User: A methionine on a target helix, ringed by hydrophobic binder side chains, marks this site on the HDIG domain-containing protein of a Candidatus Aenigmatarchaeota archaeon.

Target: MVKKNMKKLIELAKKIRDENLRKKVIEFLTNPKLSHPEFKKYPREKIEEAVTPFTVSSPSGGMTVERDVLNHTIAVTEMCISASEILEKNFGLRLNRDFLIAAALLHDIMKVFEWKKTKEGVEHTGVMLDHTMLAVAELYKRDFPEEVIHIVASHIGERPDSSKNF

Starting minibinder, 87 residues: MSKKEKKKKELIKEFKDGKIDLISLVEIIFIDVFEDYIFEDLDDYDFEKHIKKNFLPDVDDEEKIKKLAKIMKKVNIEDVKLLKKNQ

The predicted pose of the binder on its target:
């Protein structure tokens, strides 16, 4: 059942025209890794099962819910492709479609190392770098194009305000 | 103008200026804005109007707008379903 969603992810990756980039994207999507030996202690969720917890308001107070990483990634990628066609017309821009698809597919993939399911629910693995920092490091190691790495690195969706310090 | 509309105009300007990427723009404008709608019925929400108002007010390509609206509706209805199921 989650196998169908993985097929959709790969189908989107196959829209990348550049053969070298397409191969790198598919290889990483199917087998995301933390290359640094110290990071081998962190568990990896299957992308088909990975979730992101967040809190919403409810009548009984705050409630933690789970967003599916795989379906979210597919939807964001499909939305980016569709929106890019409109934005190029509306703003007169030329977007690199290959880089857009690659970055969209990869931007949340490292969440498989941030959150794990336990008997008590979804818990943080304890990894000290967020999924964006992890993705930048691994994409850099694998010689991804600088522009792809830059899009992933500059993505601001769920990232904390950088002014808050550590 | 509401605080949400003010933020969206700032984000579109930032995208046009190259300060934020398309992935961030899409997530903020089309997905994250509905995270607090767990108890609302999105089946009657006008996603085409949302796109025209908040994202692309001067685009007249109805086919592309309808395609984007379908994707947006699917994502947000599924997210609300999952949020309700987990409560």
């Amino acid at each position: 059942m989650v196998k169908k969603n993985m097929k959709k992810l790969i189908e989107l990756a196959k829209k990348i025209r550049d053969e070298n980039l397409r191969k790198k994207v598919i290889e990483f999507l199917t087998n995301p890794k933390l290359s640094h030996p110290e990071f081998k202690k962190y568990p990896r969720e299957k992308i088909e099962e990975a979730v992101t917890p967040f809190t919403v308001s409810s009548p009984s107070g705050g409630m933690t819910v789970e967003r599916d990483v795989l379906n979210h990634t597919i939807a964001v990628t499909e939305m980016c492709i569709s929106a890019s066609e409109i934005l190029e017309k509306n703003f007169g821009l030329r977007l690199n479609r290959d880089f857009l698809i690659a970055a969209a597919l990869l931007h949340d993939i490292m969440k498989v190392f941030e959150w794990k399911k336990t008997k008590e629910g979804v818990e943080h693995t304890g990894v000290m770098l967020d999924h964006t920092m992890l993705a930048v490091a691994e994409l850099y190691k694998r010689d991804f194009p600088e522009e792809v790495i830059h899009i992933v690195a500059s993505h601001i969706g769920e990232r904390p305000d950088s002014s808050k310090n550590f | 103008m509401s605080k949400k509309e003010k933020k969206k105009k700032e984000l579109i300007k930032e995208f046009k200026d190259g300060k934020i990427d398309l992935i961030s723009l899409v997530e903020i404008i089309f997905i994250d804005v509905f995270e607090d709608y767990i108890f609302e019925d999105l089946d009657d929400y006008d996603f085409e109007k949302h796109i025209k108002k908040n994202f692309l007010p001067d685009v007249d390509d109805e086919e592309k707008i309808k395609k984007l609206a379908k994707i947006m509706k699917k994502v947000n209805i599924e997210d609300v379903k999952l949020l309700k199921k987990n409560q």

How are mutants judged?

Model: Each is compared with the template, the best design so far. All structures and binding effects here are computed, not measured. Edited residues belong to the binder, and the partners they touch, such as that methionine, Met79, belong to the target.

User: What does p.Phe15Tyr+p.Leu56Arg do? Phe15, in helix 1, rests on Leu87 and Leu93, and loop residue Leu56 on Ile86.

Model: It is predicted to be strongly deleterious, with no reliable placement on the target. Polar groups probably suit this hydrophobic patch poorly, though either edit could be responsible.

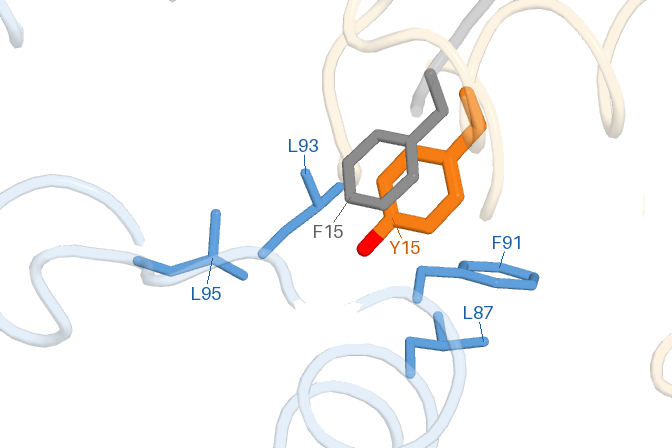
Binder edit p.Phe15Tyr is shown with the old side chain gray, the new one orange, and target residues including Leu87 and Leu93 blue. Here and below, any dashes link polar atoms that lie close in one sampled model; a bond that most other predictions lack is treated as absent in the text.

User: And p.Leu68Phe? In helix 4, Leu68 touches Met79 and Ile86.

Model: The modelled interaction gets stronger, and this mutant becomes the template. Phe68 keeps both partners and adds Ser82 and Ala83, suggesting that the ring covers the target helix more fully. Elsewhere, binder Asp61 gains a salt bridge to Lys89, while binder Glu27 loses its hydrogen bond to His107.

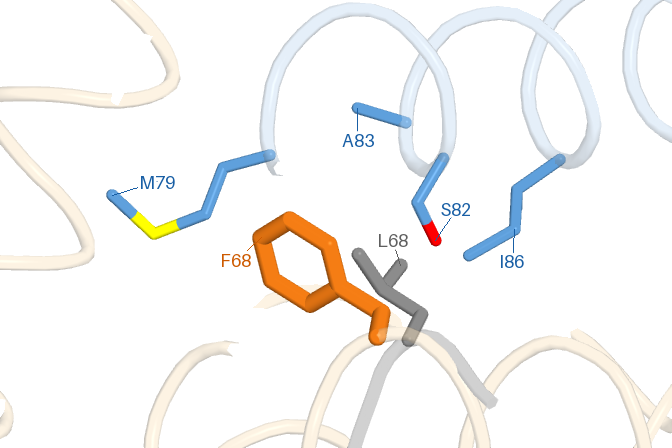
Edit p.Leu68Phe appears with target Met79, Ser82, Ala83 and Ile86.

User: What about p.Asp21Pro+p.Lys85Tyr? Loop residue Asp21 grazes Ile151, Ser154 and His155, and Lys85, in helix 4, hardly reaches Val2.

Model: This mutant is much less likely to bind, by the model. Pro21 meets Ile151 and Tyr85 meets Met63, but the binder shifts, and its Ile12 leaves Leu87 and Phe91. Proline may distort the loop before helix 2, although its effect is not isolated.

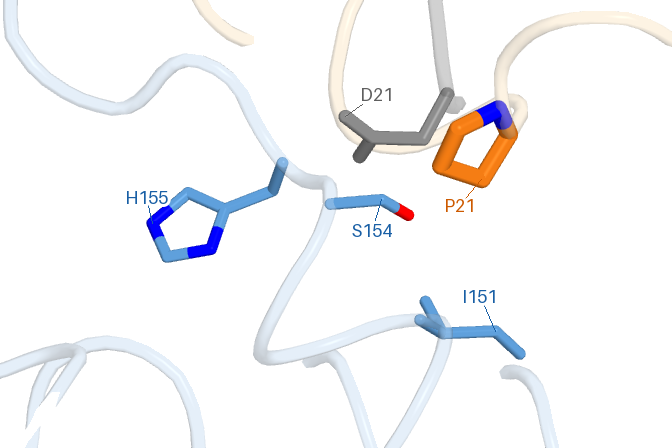
Edit p.Asp21Pro appears with target Ile151, Ser154 and His155.

User: Glu14, in helix 1, has no lasting target contact. How does p.Glu14Ile fare?

Model: The modelled interaction gets much weaker. Ile14 finds no steady partner either, so the contacts do not explain the result.

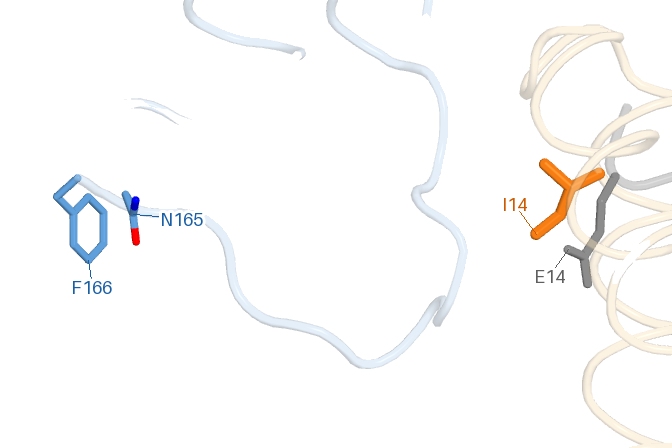
Edit p.Glu14Ile is drawn with target Asn165 and Phe166.

User: What happens with p.Phe68Gly, where the ring covers Met79, Ser82, Ala83 and Ile86?

Model: It is predicted to be highly deleterious, and no dependable complex emerges. Glycine removes the ring's packing and may also loosen helix 4.

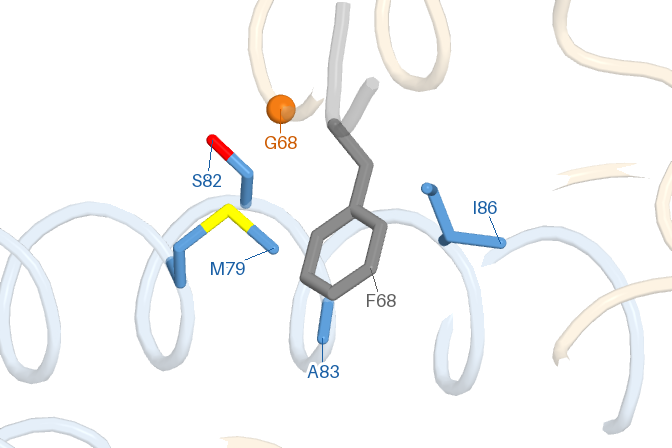
Edit p.Phe68Gly is drawn with target Met79, Ser82, Ala83 and Ile86.

User: And p.Glu27Gln+p.Asp61Asn? Glu27, in helix 2, hydrogen-bonds to His72 near the target's negative Asp108, while loop residue Asp61 pairs with Lys89.

Model: The modelled interaction gets weaker. Gln27 bonds to His107 instead of His72 and touches Val76 and Gly157, while Asn61 only brushes Lys89. Losing the His72 bond, the salt bridge or both may outweigh any relief from charge repulsion.

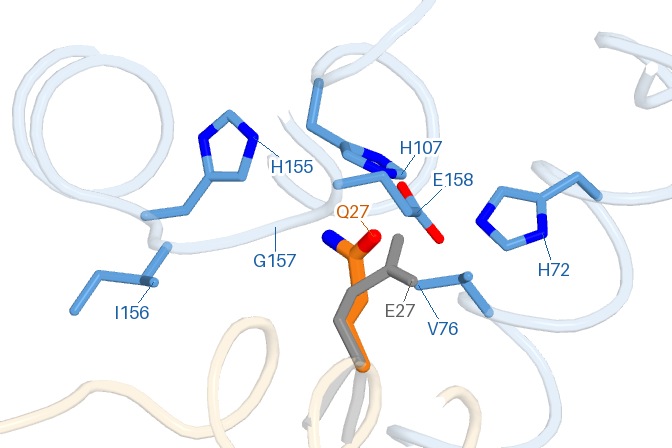
Edit p.Glu27Gln appears with target His72, Val76, His107 and Gly157.

User: What of p.Lys16Leu+p.Phe30Tyr? Lys16, in helix 1, lies against Phe91 and Leu93, and Phe30, in helix 2, against Phe54 and Met79.

Model: The pair is predicted to be beneficial and joins Phe68 in the template. Leu16 keeps the same partners, Tyr30 keeps Phe54 and trades Met79 for Arg67 and His72, and binder Glu27 regains its His107 bond. Leucine plausibly suits its hydrophobic neighbours and tyrosine its more polar ones, but neither edit can be credited alone.

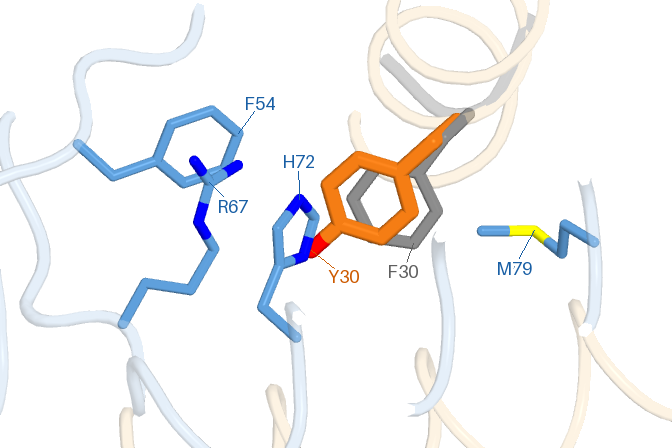
Edit p.Phe30Tyr appears with target Phe54, Arg67, His72 and Met79.

User: In helix 4, Leu83 touches Val65 and Lys85 has no steady partner. What does p.Leu83Val+p.Lys85Glu do?

Model: By the model, binding becomes far less likely. Val83 touches Met63 and Val65, and Glu85 stays unengaged, which explains little. Binder Ile12 loses Leu87 and binder Tyr30 loses Arg67, so the effect may be indirect.

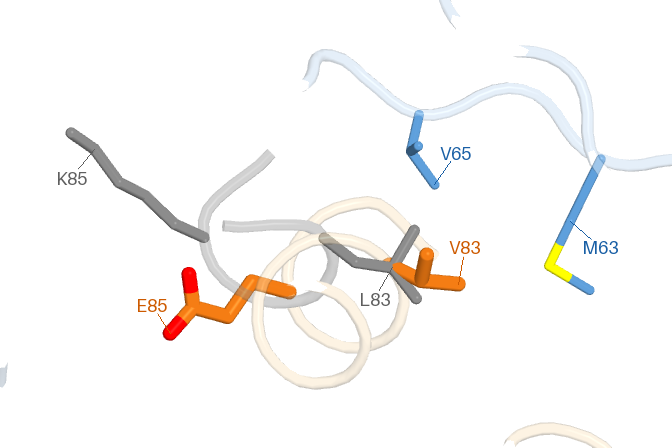
Edits p.Leu83Val+p.Lys85Glu are shown with target Met63 and Val65.

User: And p.Ile38Phe+p.Ile71Pro? Ile38, in helix 2, skims Val56, while Ile71, in helix 4, sits against Glu78 and Met79.

Model: Together they are predicted to be severely deleterious, leaving the binder's position uncertain. Proline lacks the backbone hydrogen a helix needs, making it the likelier culprit, though Phe38 could contribute.

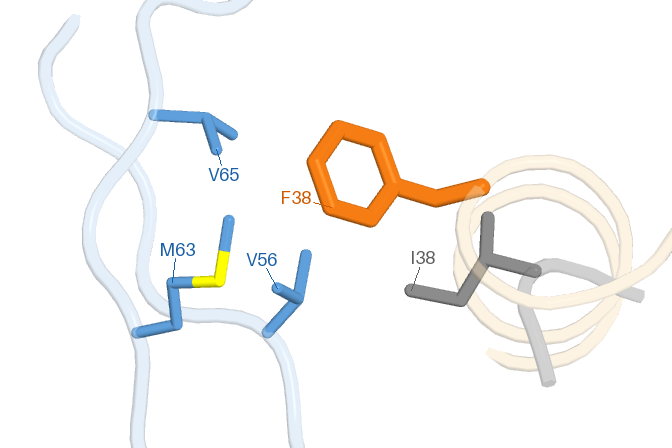
Edit p.Ile38Phe is shown with target Val56, Met63 and Val65.

User: How about p.Glu78Arg+p.Asp79Leu in the binder's helix 4? The old residues lightly touch Asn71 and Arg67, respectively.

Model: The modelled interaction gets far weaker, with no trustworthy arrangement. Removing two negative charges and adding a positive one near target Arg67 may spoil the electrostatic match.

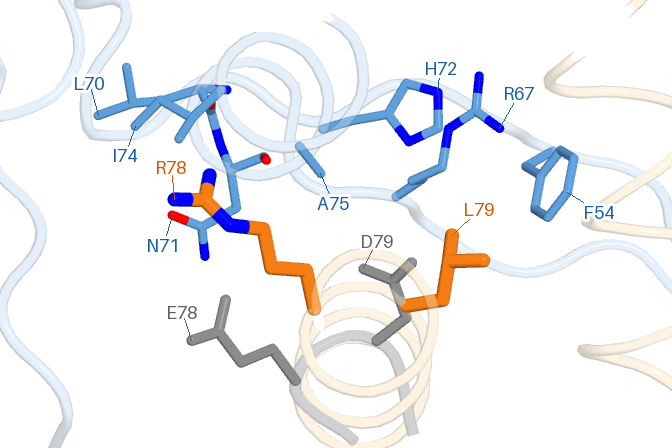
Edits p.Glu78Arg+p.Asp79Leu are laid onto the template's pose, with target Arg67, Asn71 and His72.

User: Ile28, in helix 2, makes no consistent target contact. What about p.Ile28Leu?

Model: It is predicted to be neutral, so the template stays. Leu28 also lacks a steady partner, probably leaving this conservative swap little to affect.

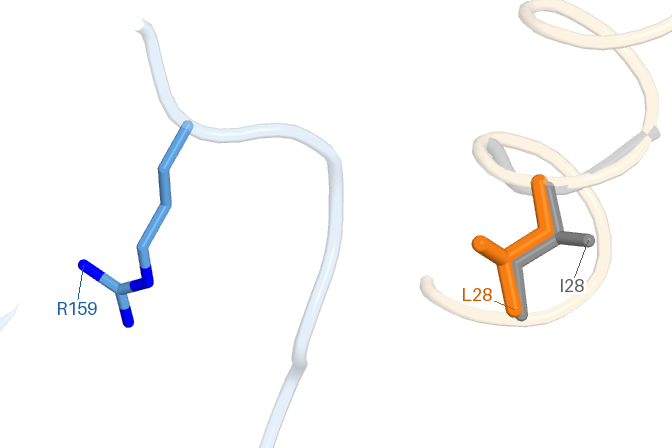
Edit p.Ile28Leu is drawn with target Arg159.

User: And p.Asp21Asn, with Asp21 now resting on His155?

Model: The modelled interaction is essentially unchanged, and the edit is not kept. Asn21 retains His155 and hydrogen-bonds to Ser154 and the Ile151 backbone. Those bonds may merely replace bonds to water.

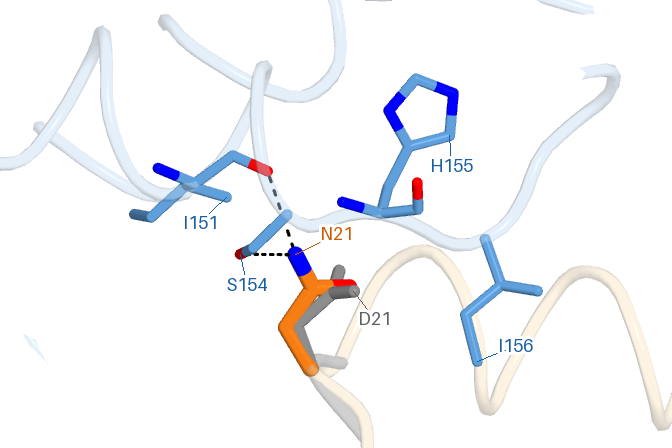
Edit p.Asp21Asn appears with target Ile151, Ser154 and His155.

User: What does p.Asp21Ser+p.Ile23Val do? Asp21 touches His155, and Ile23, in helix 2, nestles among Ala103, Ala104, His107, Ile151 and His155.

Model: This mutant is about as likely to bind, by the model, and the template stands. Ser21 grazes Ile151, while Val23 drops Ala103 and His155 but adds Cys80. The pocket seems to accept a smaller branched side chain.

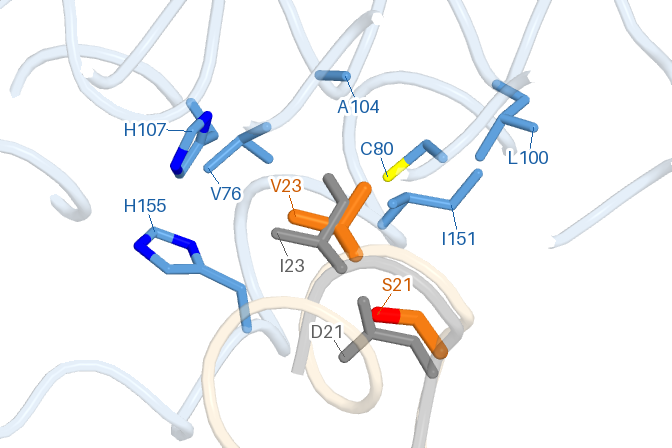
Edits p.Asp21Ser+p.Ile23Val appear with target Cys80, Ala104, His107 and Ile151.

User: Val26, in helix 2, contacts Met79 and Cys80. How does p.Val26Met fare?

Model: The prediction is neutral, so valine stays. Met26 adds Ala83, but binder Leu22 loses Ser84 and contacts with target Lys89 thin out, so gains and losses may cancel.

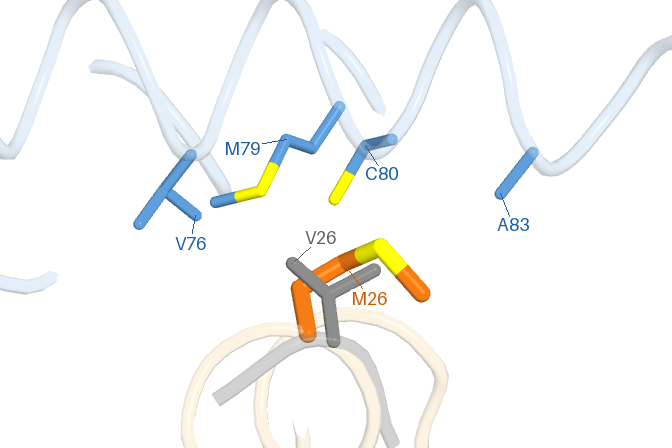
Edit p.Val26Met is shown with target Met79, Cys80 and Ala83.

User: And p.Tyr30Lys+p.Phe68Trp? Tyr30 meets Phe54, Arg67 and His72, while Phe68 lies on Met79, Ser82 and Ala83.

Model: Binding is much less likely, by the model, which cannot place this mutant reliably. Tryptophan may be too bulky, or lysine may sacrifice ring packing and repel target Arg67; the two cannot be separated here.

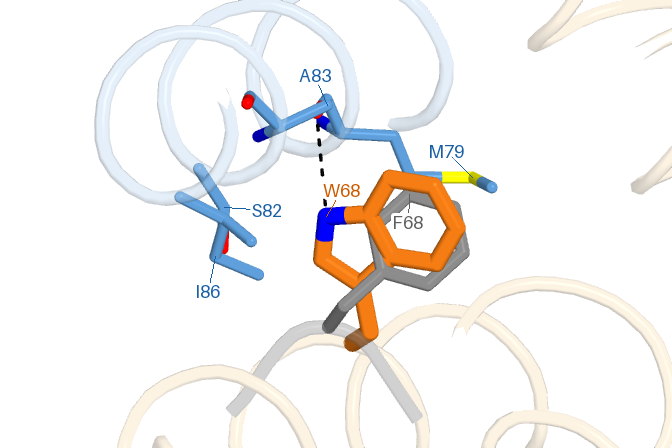
Edit p.Phe68Trp is shown with target Met79, Ser82, Ala83 and Ile86.

User: What about p.Leu22Ile, where helix 2 touches Cys80, Ser84 and Leu100?

Model: The modelled interaction holds steady, and leucine is retained. Ile22 has the same partners, suggesting that either shape fits.

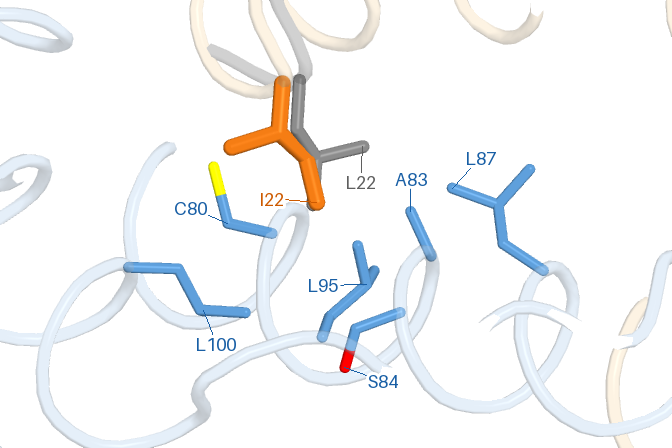
Edit p.Leu22Ile is drawn with target Cys80, Ser84 and Leu100.

User: Glu27 now bonds to both His72 and His107, still near Asp108. What does p.Glu27Asp do?

Model: It is predicted to be deleterious. Asp27 holds only His72, and binder Tyr30 loses Arg67. With the charge unchanged, shorter reach is the likely cause.

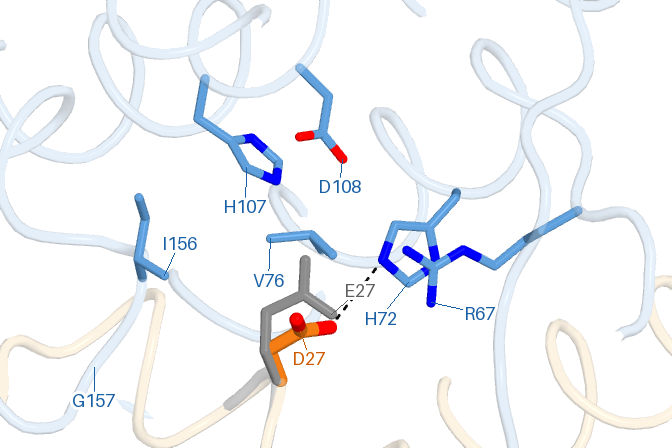
Edit p.Glu27Asp appears with target Arg67, His72, His107 and Asp108.

User: And p.Lys7Glu? Lys7, in helix 1, has no stable target contact.

Model: It is predicted to be neutral and is not adopted. Glu7 likewise has no regular partner, which may be why reversing the charge matters little.

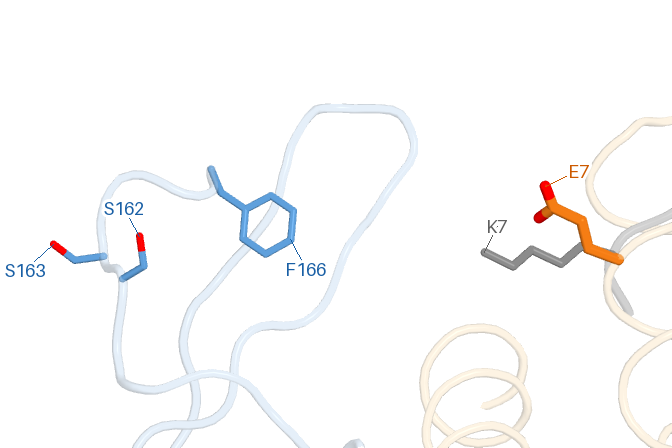
Edit p.Lys7Glu is drawn with target Ser162, Ser163 and Phe166.

User: Which design is best overall?

Model: The one carrying p.Lys16Leu+p.Phe30Tyr+p.Leu68Phe. By the model, it is far more likely to bind than the starting design, and its interface is predicted with confidence.

Final sequence: MSKKEKKKKELIKEFLDGKIDLISLVEIIYIDVFEDYIFEDLDDYDFEKHIKKNFLPDVDDEEKIKKFAKIMKKVNIEDVKLLKKNQ

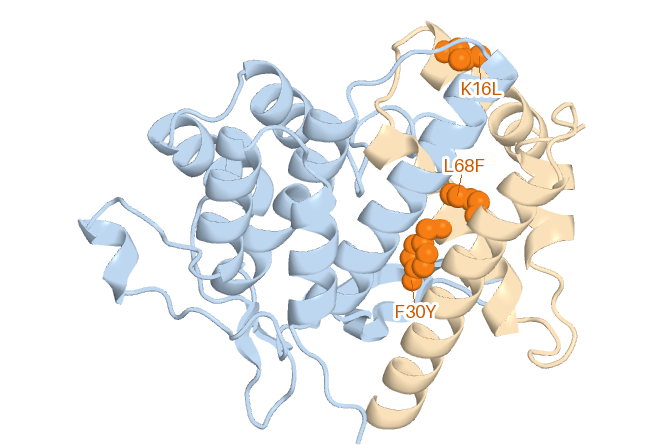
The whole final complex shows the target pale blue and the binder pale orange, with binder Leu16, Tyr30 and Phe68 as orange spheres.

User: What does this target want from a binder?

Model: The predictions favor hydrophobic cover along the target helix bearing Met79. Binder Phe68 supplies a ring there, supported by aliphatic side chains at 22, 26, 56 and 71, while binder Ile12, Phe15 and Leu16 cover the patch of Leu87, Phe91 and Leu93. Binder positions 22, 23 and 26 tolerate modest hydrophobic swaps.

On the polar side, the predictions favor glutamate at binder position 27, long enough to reach His72 and His107. Tyrosine at 30, favored together with Leu16, lies against Phe54 and Arg67.

They disfavor glycine at 68, aspartate at 27 and, for unclear reasons, isoleucine at 14. Paired edits warn, less specifically, against prolines, polar groups on the hydrophobic patch, removing the binder's acids near Arg67, and replacing binder Lys85. Extra contacts alone do not ensure stronger predicted binding.